# Mutating an antibody against the ribonuclease 3 DRBM domain

The starting design was an antibody Fv modelled across helices, strands and loops of the DRBM domain of ribonuclease 3 from Francisella tularensis subsp. mediasiatica.

Target: DSKSKLQEILLQNALSLPEYSIETIDGKDHEQQFTVVAVSKDLNLRVKAQGTSRKKAEQKTAEKMIEMLSQ

Starting design: VH: QVQLVQSGAEVKKPGASVKVSCKASGYTSSIDTMHWVRQAPGQGLEWMGYILMGKGYTEYNQKFKDRVTMTRDTSTSTVYMELSSLRSEDTAVYYCARGGYSYTIFAYWGQGTLVTVSS VL: DVVMTQSPLSLPVTLGQPASISCRSSQSLLSSGGNSYLHWFQQRPGQSPRRLIYKASNRDSGVPDRFSGSGSGTDFTLKISRVEAEDVGVYYCSQSYSEPITFGGGTKVEIK

Structure prediction before any mutation:
Amino acid sequence: DSKSKLQEILLQNALSLPEYSIETIDGKDHEQQFTVVAVSKDLNLRVKAQGTSRKKAEQKTAEKMIEMLSQ
Amino acid sequence: QVQLVQSGAEVKKPGASVKVSCKASGYTSSIDTMHWVRQAPGQGLEWMGYILMGKGYTEYNQKFKDRVTMTRDTSTSTVYMELSSLRSEDTAVYYCARGGYSYTIFAYWGQGTLVTVSS
Amino acid sequence: DVVMTQSPLSLPVTLGQPASISCRSSQSLLSSGGNSYLHWFQQRPGQSPRRLIYKASNRDSGVPDRFSGSGSGTDFTLKISRVEAEDVGVYYCSQSYSEPITFGGGTKVEIK
């Protein structure tokens, strides 16, 4: 999955693991929208994305960061 | 051995723009971050922002966001910083610095480019 | 913005004697991974900055072992065990924990 793939990319380059945090949770009980931030402190990269669960939002931030690091 | 070589000194009038280049010797990786830091005469260091070599993602210090543009040319391993609407207080030495692979921020620095803004 | 406060601003030292420079941040620089994102730089007269220490205590390759960094969170120290003439210059700490990346005001080291 994208989180595991991002971890591999960072480790292969001798960099610290990504850090994920929830920035906001919007909406009501069963219609929540999670905004998650993924950070690479070593690269000073910060990406956020939204999803219907924390896990989905985290996977989307990882996917975005992978694309930013690609050729 | 990594070297960052910057373009030469510039003299500009207020209101003009300047574009400084920074070329890395050897190969750069898509994960390399190239930062710009300036130092006014007799003053400390001020971070301006960076560009990520991969897709060219940029992040700018809010102080400069409306006036700074960073670009890169991956085929020549060169980054550019353009600062517009120059004022006398923009007189400074402008450094590029490399982060990214293996170690964190500002691992390698260019020689600096003096930009003088005067009437 | 994270404010980085260095002390002293000026540090005259006798050749061969130790020197110690303090850097404090307005908020913790300690990541969940256990690293403090505090770095030390030396700028000799007329030269570009040179990184000495990254992530609080890791000495860069080619940096003499008389330089060491310590501290975590908000309080950090750079030590020079025996100052040499080539150590004259301004020393800066910098944090890369949060943007904008900020530097301390510098500590000028001089041989007296």
């Amino acid at each position: 999955d994208s989180k595991s793939k991002l971890q591999e990319i960072l480790l292969q380059n001798a960099l610290s693991l990504p850090e994920y945090s929830i920035e906001t949770i919007d909406g009501k009980d069963h219609e929540q929208q999670f905004t998650v931030v993924a950070v690479s402190k070593d690269l000073n990269l910060r990406v956020k994305a939204q999803g219907t669960s924390r896990k989905k939002a985290e996977q989307k931030t990882a996917e975005k960061m992978i694309e930013m690091l690609s050729q | 051995q990594v070297q960052l070589v910057q373009s030469g000194a510039e003299v500009k009038k207020p209101g003009a723009s300047v574009k400084v280049s920074c070329k890395a010797s050897g190969y750069t990786s898509s994960i390399d971050t190239m930062h710009w830091v300036r130092q006014a005469p007799g003053q400390g260091l001020e971070w301006m922002g960076y560009i990520l070599m991969g897709k060219g993602y940029t992040e700018y210090n809010q102080k400069f966001k409306d006036r700074v543009t960073m670009t890169r040319d991956t085929s020549t391993s060169t980054v550019y910083m353009e600062l517009s609407s120059l004022r006398s207080e923009d007189t400074a030495v402008y450094y590029c610095a490399r982060g990214g692979y293996s170690y964190t921020i500002f691992a390698y620095w260019g020689q600096g480019t003096l930009v003088t803004v005067s009437s | 913005d994270v404010v980085m406060t260095q002390s002293p601003l000026s540090l005259p030292v006798t050749l061969g004697q130790p020197a110690s420079i303090s850097c404090r941040s307005s908020q913790s620089l300690l990541s969940s991974g256990g690293n403090s994102y505090l770095h030390w730089f030396q700028q000799r007269p007329g030269q570009s900055p040179r990184r000495l220490i990254y992530k609080a205590s890791n000495r860069d390759s080619g940096v003499p072992d008389r330089f060491s960094g310590s501290g975590s969170g908000t309080d950090f120290t750079l030590k020079i065990s025996r100052v040499e003439a080539e150590d004259v210059g301004v020393y800066y700490c910098s944090q890369s924990y949060s943007e904008p990346i900020t530097f301390g005001g510098g500590t000028k080291v001089e041989i007296k």

Antibody residues are labelled heavy or light and numbered sequentially along each chain; all others belong to the target. Heavy Ile31, Leu52 and Tyr57 covered a hydrophobic patch formed by Leu45, Met68 and Leu69. Light Tyr37 and Tyr97 lay against Lys41, and light Lys55 formed a salt bridge with Asp42.

Every structure and binding verdict here came from prediction, not measurement. Each round mutated the template, the best design so far, which was replaced only when a variant surpassed it.

## Round 1: heavy Leu52 to Ile, Tyr57 to Phe, Ile105 to Glu; light Ser31 to Asp

Heavy Leu52 and Tyr57 shared Met68, while heavy Ile105 grazed Asp42 and Asn44, and light Ser31 grazed Glu19. The variant came out far behind in the prediction. No reliable pose emerged; reshaping the hydrophobic contact or adding an acid near Asp42 may have been costly.

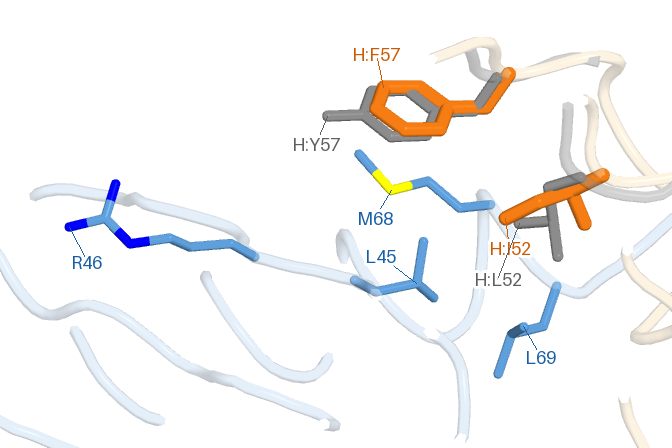
Heavy Leu52 to Ile and Tyr57 to Phe near Leu45, Met68 and Leu69, with old side chains gray, new ones orange and target residues blue. In every panel, a dashed line is a polar contact in that particular model; the text follows the consensus of the predictions, so the two can differ.

## Round 2: heavy Tyr101 to Phe; light Tyr37 to Asp, Ile101 to Thr

Heavy Tyr101 touched Asn13, light Tyr37 hydrogen-bonded to Asp42, and light Ile101 skimmed Asn44. These mutations were predicted to destabilize the complex greatly. The antibody could not be placed confidently, perhaps because the new aspartate repelled Asp42.

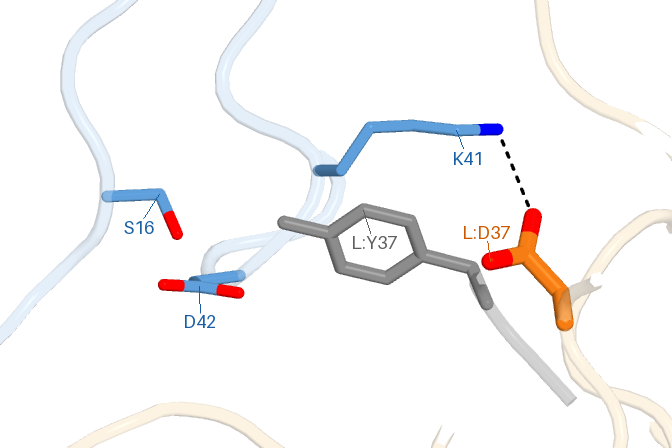
Light Tyr37 to Asp beside Lys41 and Asp42.

## Round 3: heavy Tyr50 to His, Tyr101 to Phe; light Ser31 to Asp

Heavy Tyr50 contacted Asn44 and Leu45, heavy Tyr101 met Asn13, and light Ser31 bordered Glu19. Predicted binding hardly changed. Histidine kept the hydrogen bond to the Asn44 backbone and phenylalanine still met Asn13, suggesting that neither tyrosine was essential.

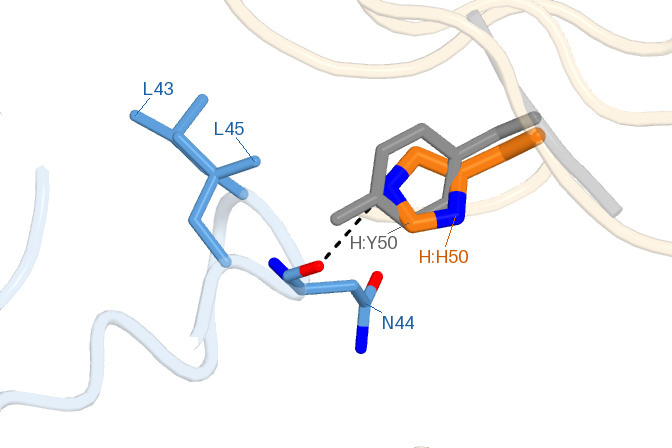
Heavy Tyr50 to His beside Asn44 and Leu45.

## Round 4: light Ser31 to Asp, Ser32 to Arg, Glu99 to Lys

Both serines had scarcely reached Glu19, and the glutamate only brushed Asn44. This variant outperformed the template in silico and replaced it. Arginine formed a salt bridge with Glu19 and bonded to the Tyr20 backbone, while lysine bonded to the Asn44 backbone. Together, these gains may have outweighed placing aspartate near the like-charged Glu19.

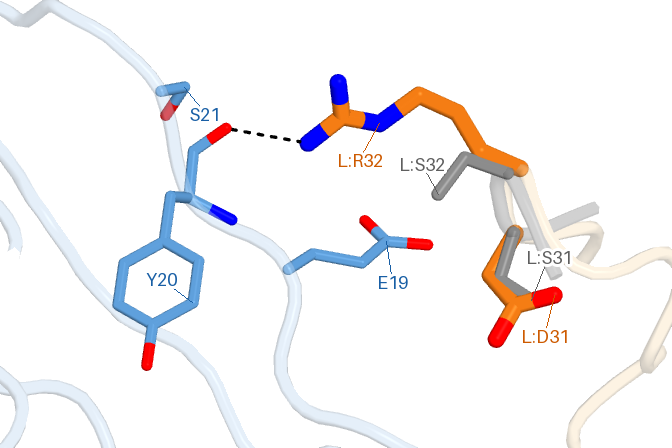
Light Ser32 to Arg and Ser31 to Asp near Glu19 and Tyr20.

## Round 5: heavy Ser30 to Gly, Gly54 to Thr

The serine hydrogen-bonded to the Leu69 backbone, and the glycine lay close to Met68, Leu69 and Ser70. A much poorer predicted binder resulted. It had no dependable pose, so crowding by threonine is only a possible explanation.

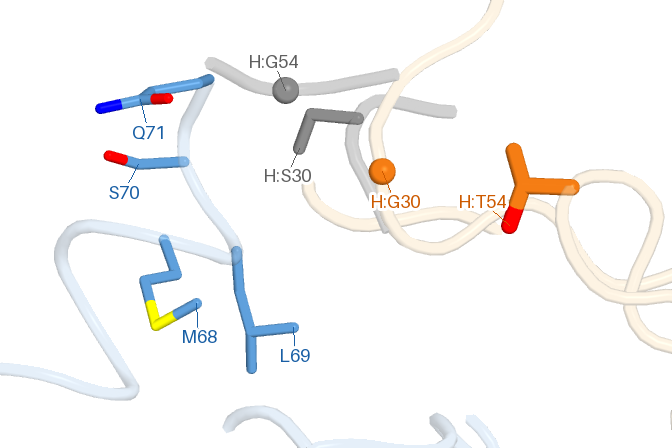
Heavy Ser30 to Gly and Gly54 to Thr near Met68 through Gln71.

## Round 6: heavy Ser30 to Thr, Tyr50 to Asn, Tyr103 to Lys; light Ser98 to Gly

Heavy Ser30 contacted Leu69 and Gln71, heavy Tyr50 held Asn44, and heavy Tyr103 rested on Asn13 and Leu15; light Ser98 had no consistent partner. The combination came out ahead in the prediction and became the template.

Threonine lost the bond to Leu69, but asparagine hydrogen-bonded to Asn44 and lysine met Ala14. Heavy Thr33 and Thr104 gained hydrogen bonds to the Leu43 backbone and Asp42, respectively, suggesting a better overall fit along this stretch.

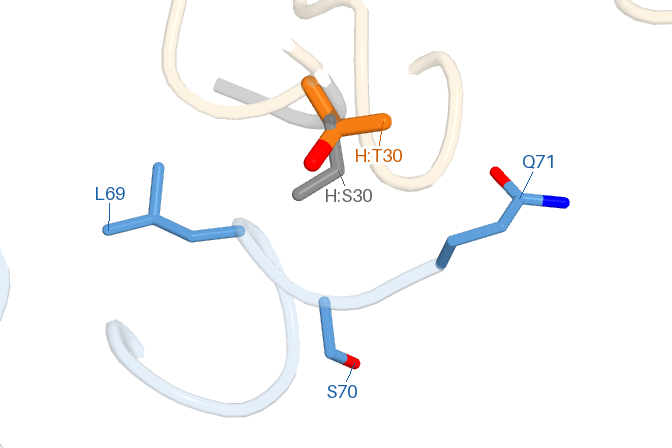
Heavy Ser30 to Thr beside Leu69 and Gln71.

## Round 7: light Arg32 to Gly, Lys99 to Asn

The arginine paired with Glu19, while the lysine now lay against Arg46. The mutations were predicted to stabilize the complex, and both were carried forward. Glycine gave up the salt bridge but kept a backbone hydrogen bond to Glu19, and asparagine bonded to Asn44. Removing a positive charge beside Arg46 may also have helped.

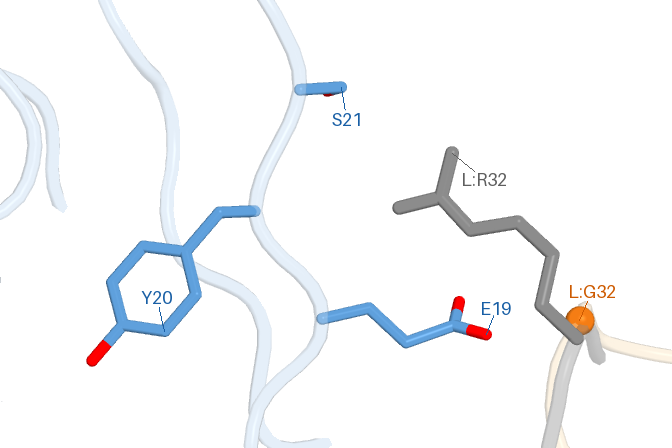
Light Arg32 to Gly beside Glu19 and Tyr20.

## Round 8: heavy Ile105 to Tyr; light Lys55 to Asn, Asn99 to Tyr

Heavy Ile105 brushed Lys41 and Asp42, light Lys55 engaged Ser16 and Asp42, and light Asn99 bonded to Asn44. In silico, the variant underperformed badly. Its pose was uncertain, but a lost salt bridge and two bulky rings were plausible causes.

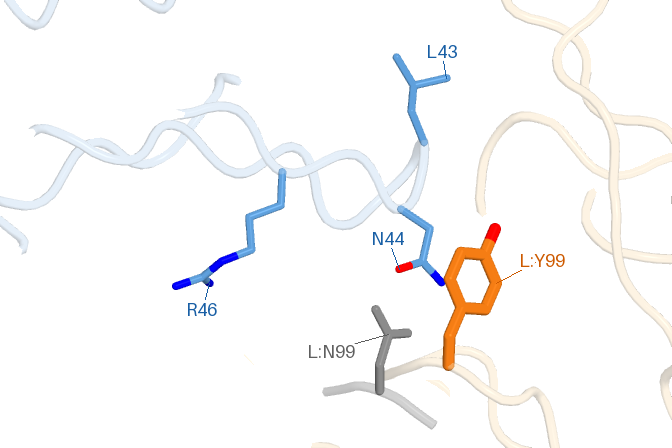
Light Asn99 to Tyr near Asn44 and Arg46.

## Round 9: heavy Tyr101 to Phe; light Ser96 to Gly

The tyrosine now only grazed Ala14, as the serine did Lys41. The prediction put this variant level with the template, which stayed. Phenylalanine settled against Asn13 and glycine remained marginal, so both hydroxyls seemed dispensable.

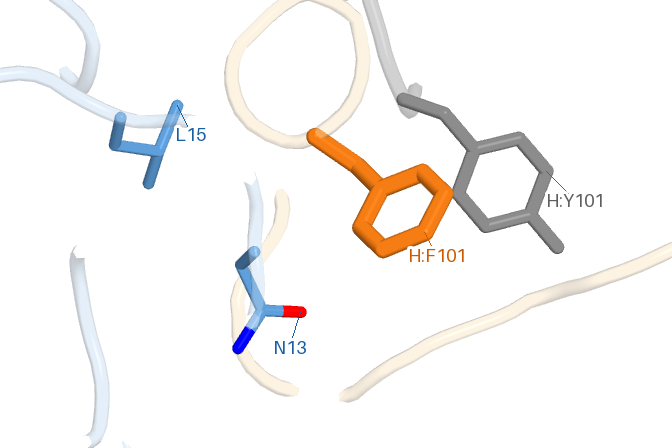
Heavy Tyr101 to Phe near Asn13 and Leu15.

## Round 10: heavy Ile31 to His, Asp32 to Tyr, Lys55 to Leu; light Asp31 to Glu

Heavy Ile31 nestled among Ile9, Asn13 and Leu69, heavy Asp32 skimmed Leu43, heavy Lys55 lay along Glu67 and Met68, and light Asp31 touched Glu19. The mutant was expected to be a far weaker binder. Histidine lost Asn13 and heavy Lys103 lost Ala14, while the other replacements kept their partners. A polar ring may have suited the largely hydrophobic site poorly, though its effect was not isolated.

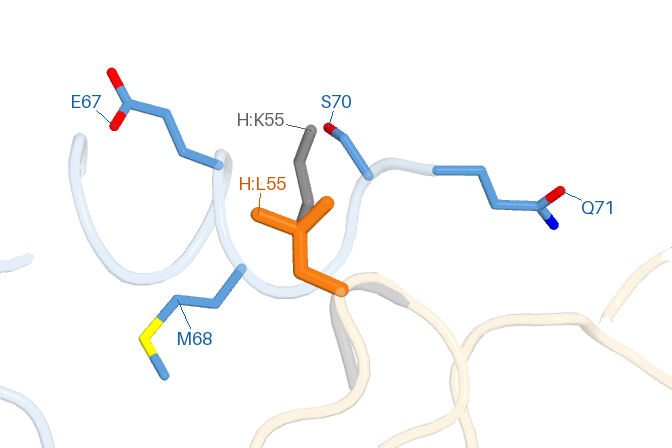
Heavy Lys55 to Leu beside Glu67, Met68 and Ser70.

## Round 11: heavy Ser29 to Gly, Gly54 to Gln; light Tyr37 to His, Tyr97 to Leu

Heavy Ser29 hydrogen-bonded to Asn13, heavy Gly54 skirted Leu69, and both light tyrosines contacted Lys41. This set fell far behind in the prediction. Glutamine reached Leu69 and the Lys41 contacts survived, but the Asn13 bond vanished and heavy Thr104 released Asp42. Those polar losses may have outweighed the added packing.

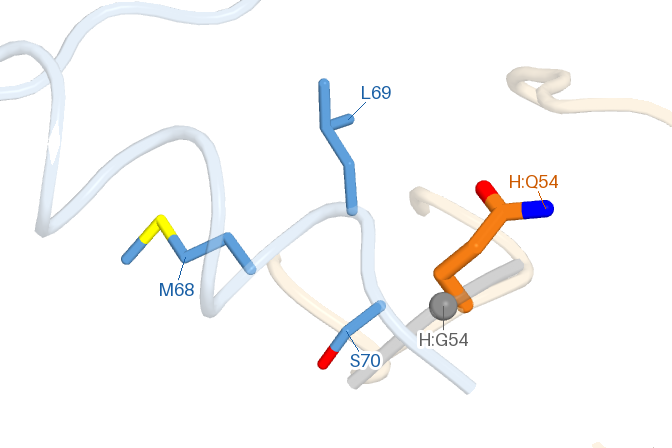
Heavy Gly54 to Gln near Met68, Leu69 and Ser70.

## Round 12: heavy Ile31 to Leu; light Ser96 to Trp, Tyr97 to Trp

The isoleucine touched Ile9, Asn13 and Leu69; the serine grazed Lys41, and the tyrosine rested on it. The result was a poorer predicted binder. Leucine missed Ile9, and heavy Thr104 again lost Asp42, suggesting that the altered shapes disturbed the fit.

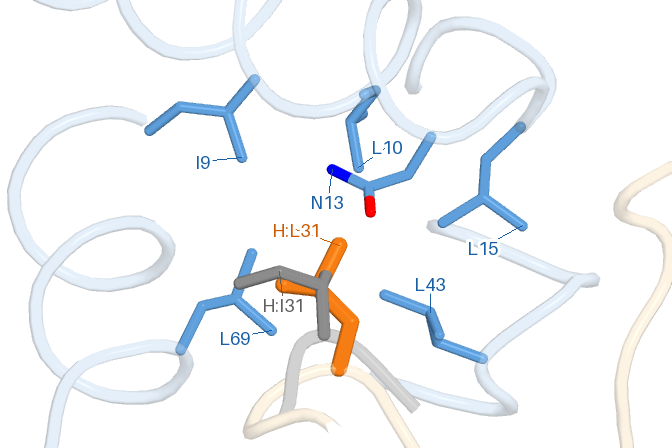
Heavy Ile31 to Leu among Ile9, Asn13 and Leu69.

## Round 13: heavy Ile31 to Thr; light Asp31 to Met

The isoleucine reached Ile9, and the aspartate sat against Glu19. The pair underperformed in silico. Methionine removed the like-charge pairing and threonine hydrogen-bonded to Asn13, but these apparently failed to offset lost packing on Ile9 and Ala14.

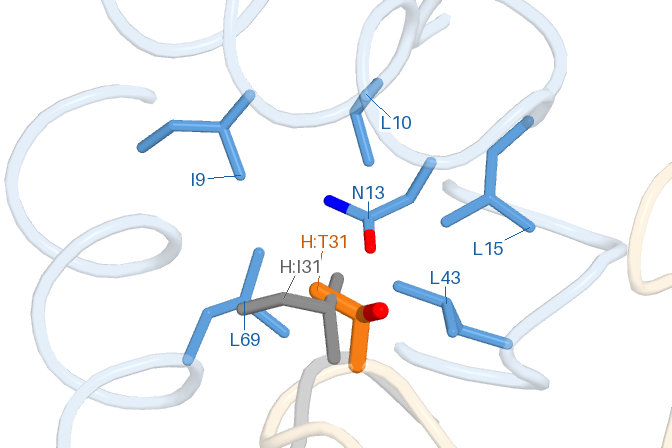
Heavy Ile31 to Thr among Ile9, Asn13 and Leu69.

## Round 14: light Gly32 to Arg, Gly98 to Leu

Light Gly32 made a backbone hydrogen bond to Glu19, and light Gly98 brushed Arg46. Expected binding was about the same, leaving the template in place. Arginine recovered its Glu19 salt bridge but approached the target's Arg54, where repulsion may have cancelled the benefit.

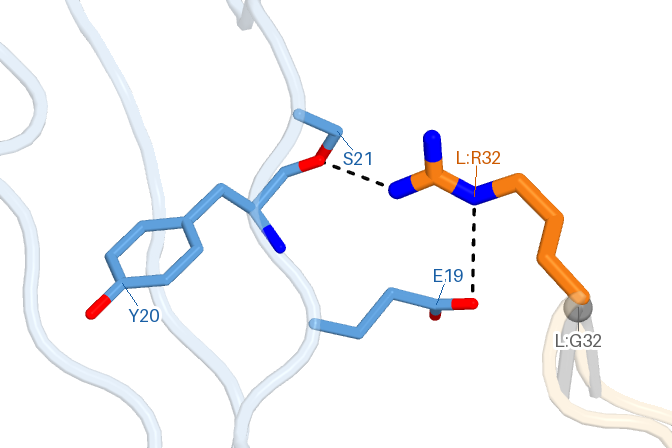
Light Gly32 to Arg beside Glu19 and Tyr20.

## Round 15: heavy Leu52 to Ala; light Ile101 to Asn

The leucine spanned Leu45, Met68 and Leu69, whereas the isoleucine hardly met Asn44. Severe destabilization of the complex was predicted. Alanine reached only Leu45 and asparagine stayed peripheral, making lost hydrophobic coverage the likelier cause.

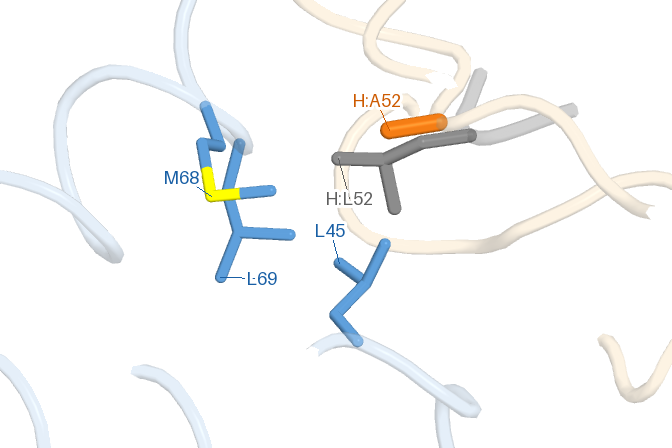
Heavy Leu52 to Ala facing Leu45, Met68 and Leu69.

## Round 16: heavy Asn50 to Tyr, Lys103 to Tyr; light Asp31 to Ser, Asn99 to Glu

Both asparagines bonded to Asn44, the lysine touched Ala14, and the aspartate touched Glu19. Restoring these starting residues gave a much weaker predicted binder. Serine bonded to Glu19 and heavy Tyr50 to the Asn44 backbone, but heavy Tyr103 found no lasting partner, light Glu99 scarcely reached Asn44, and heavy Thr33 lost Leu43. The network around Leu43 and Asn44 probably mattered collectively.

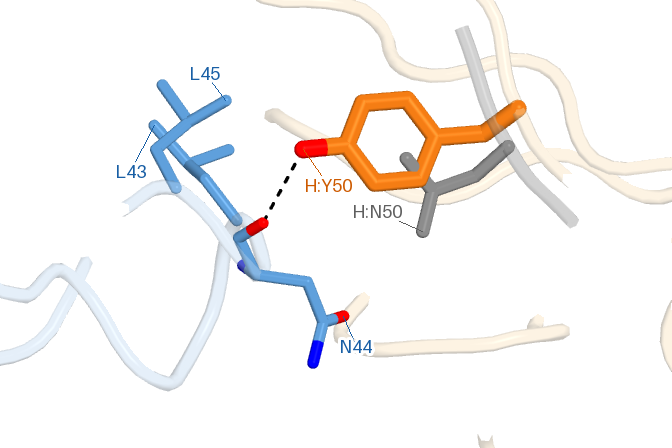
Heavy Asn50 to Tyr beside Leu43, Asn44 and Leu45.

## Round 17: heavy Lys103 to Ile; light Asp31 to Tyr, Ile101 to His

Heavy Lys103 contacted Ala14, light Asp31 met Glu19, and light Ile101 grazed Asn44. The variant came out behind in the prediction. Isoleucine kept Ala14, tyrosine added Val39 and Lys41, and histidine pressed against Asn44. However, the heavy chain lost its Ile9 contact and hydrogen bonds to Asp42 and Leu43, possibly a greater cost.

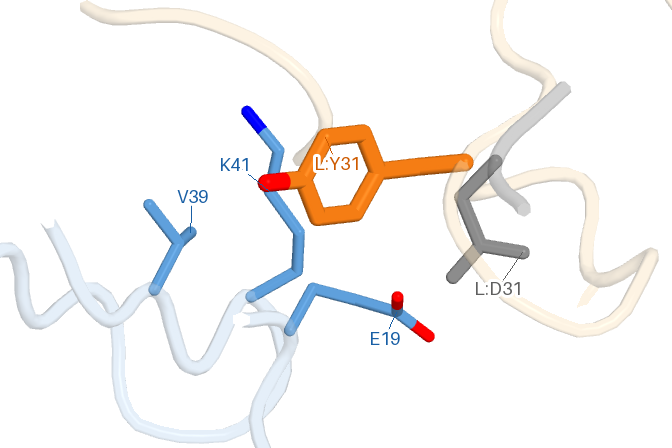
Light Asp31 to Tyr near Glu19, Val39 and Lys41.

## The final design

The round 7 template was the best overall, and was expected to be a far stronger binder than the start. It carried heavy Ser30 to Thr, Tyr50 to Asn and Tyr103 to Lys, with light Ser31 to Asp, Ser32 to Gly, Ser98 to Gly and Glu99 to Asn.

Final design: VH: QVQLVQSGAEVKKPGASVKVSCKASGYTSTIDTMHWVRQAPGQGLEWMGNILMGKGYTEYNQKFKDRVTMTRDTSTSTVYMELSSLRSEDTAVYYCARGGYSKTIFAYWGQGTLVTVSS VL: DVVMTQSPLSLPVTLGQPASISCRSSQSLLDGGGNSYLHWFQQRPGQSPRRLIYKASNRDSGVPDRFSGSGSGTDFTLKISRVEAEDVGVYYCSQSYGNPITFGGGTKVEIK

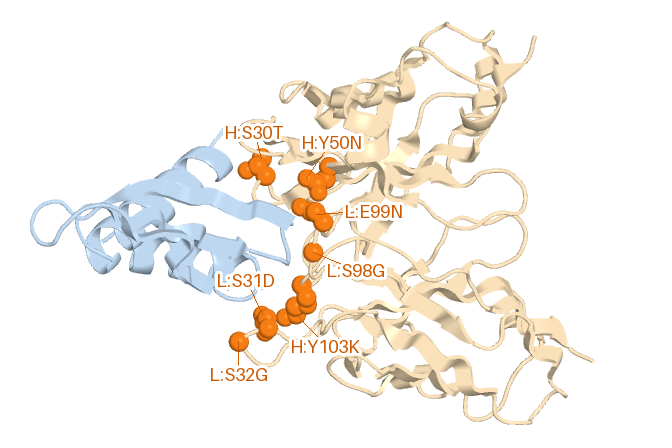
The final complex, with the target pale blue, the antibody pale orange and mutated side chains as orange spheres.

## What this target wants

The predictions favored isoleucine at heavy 31, reaching Ile9, and leucine at heavy 52, covering Leu45, Met68 and Leu69. Alongside that packing, they favored compact polar side chains facing Asp42 through Asn44: heavy Thr33, Asn50 and Thr104, and light Asn99. The best design also kept heavy Ser29 bonded to Asn13, light Lys55 paired with Asp42, and light Tyr37 and Tyr97 against Lys41. At Glu19, a backbone bond from light Gly32 appeared sufficient.

Because mutations came in groups, these preferences remain inferences. The predictions argued against shrinking or reshaping the hydrophobic anchors, enlarging heavy Gly54, placing acids near Asp42, and adding bulk at the expense of the central hydrogen bonds.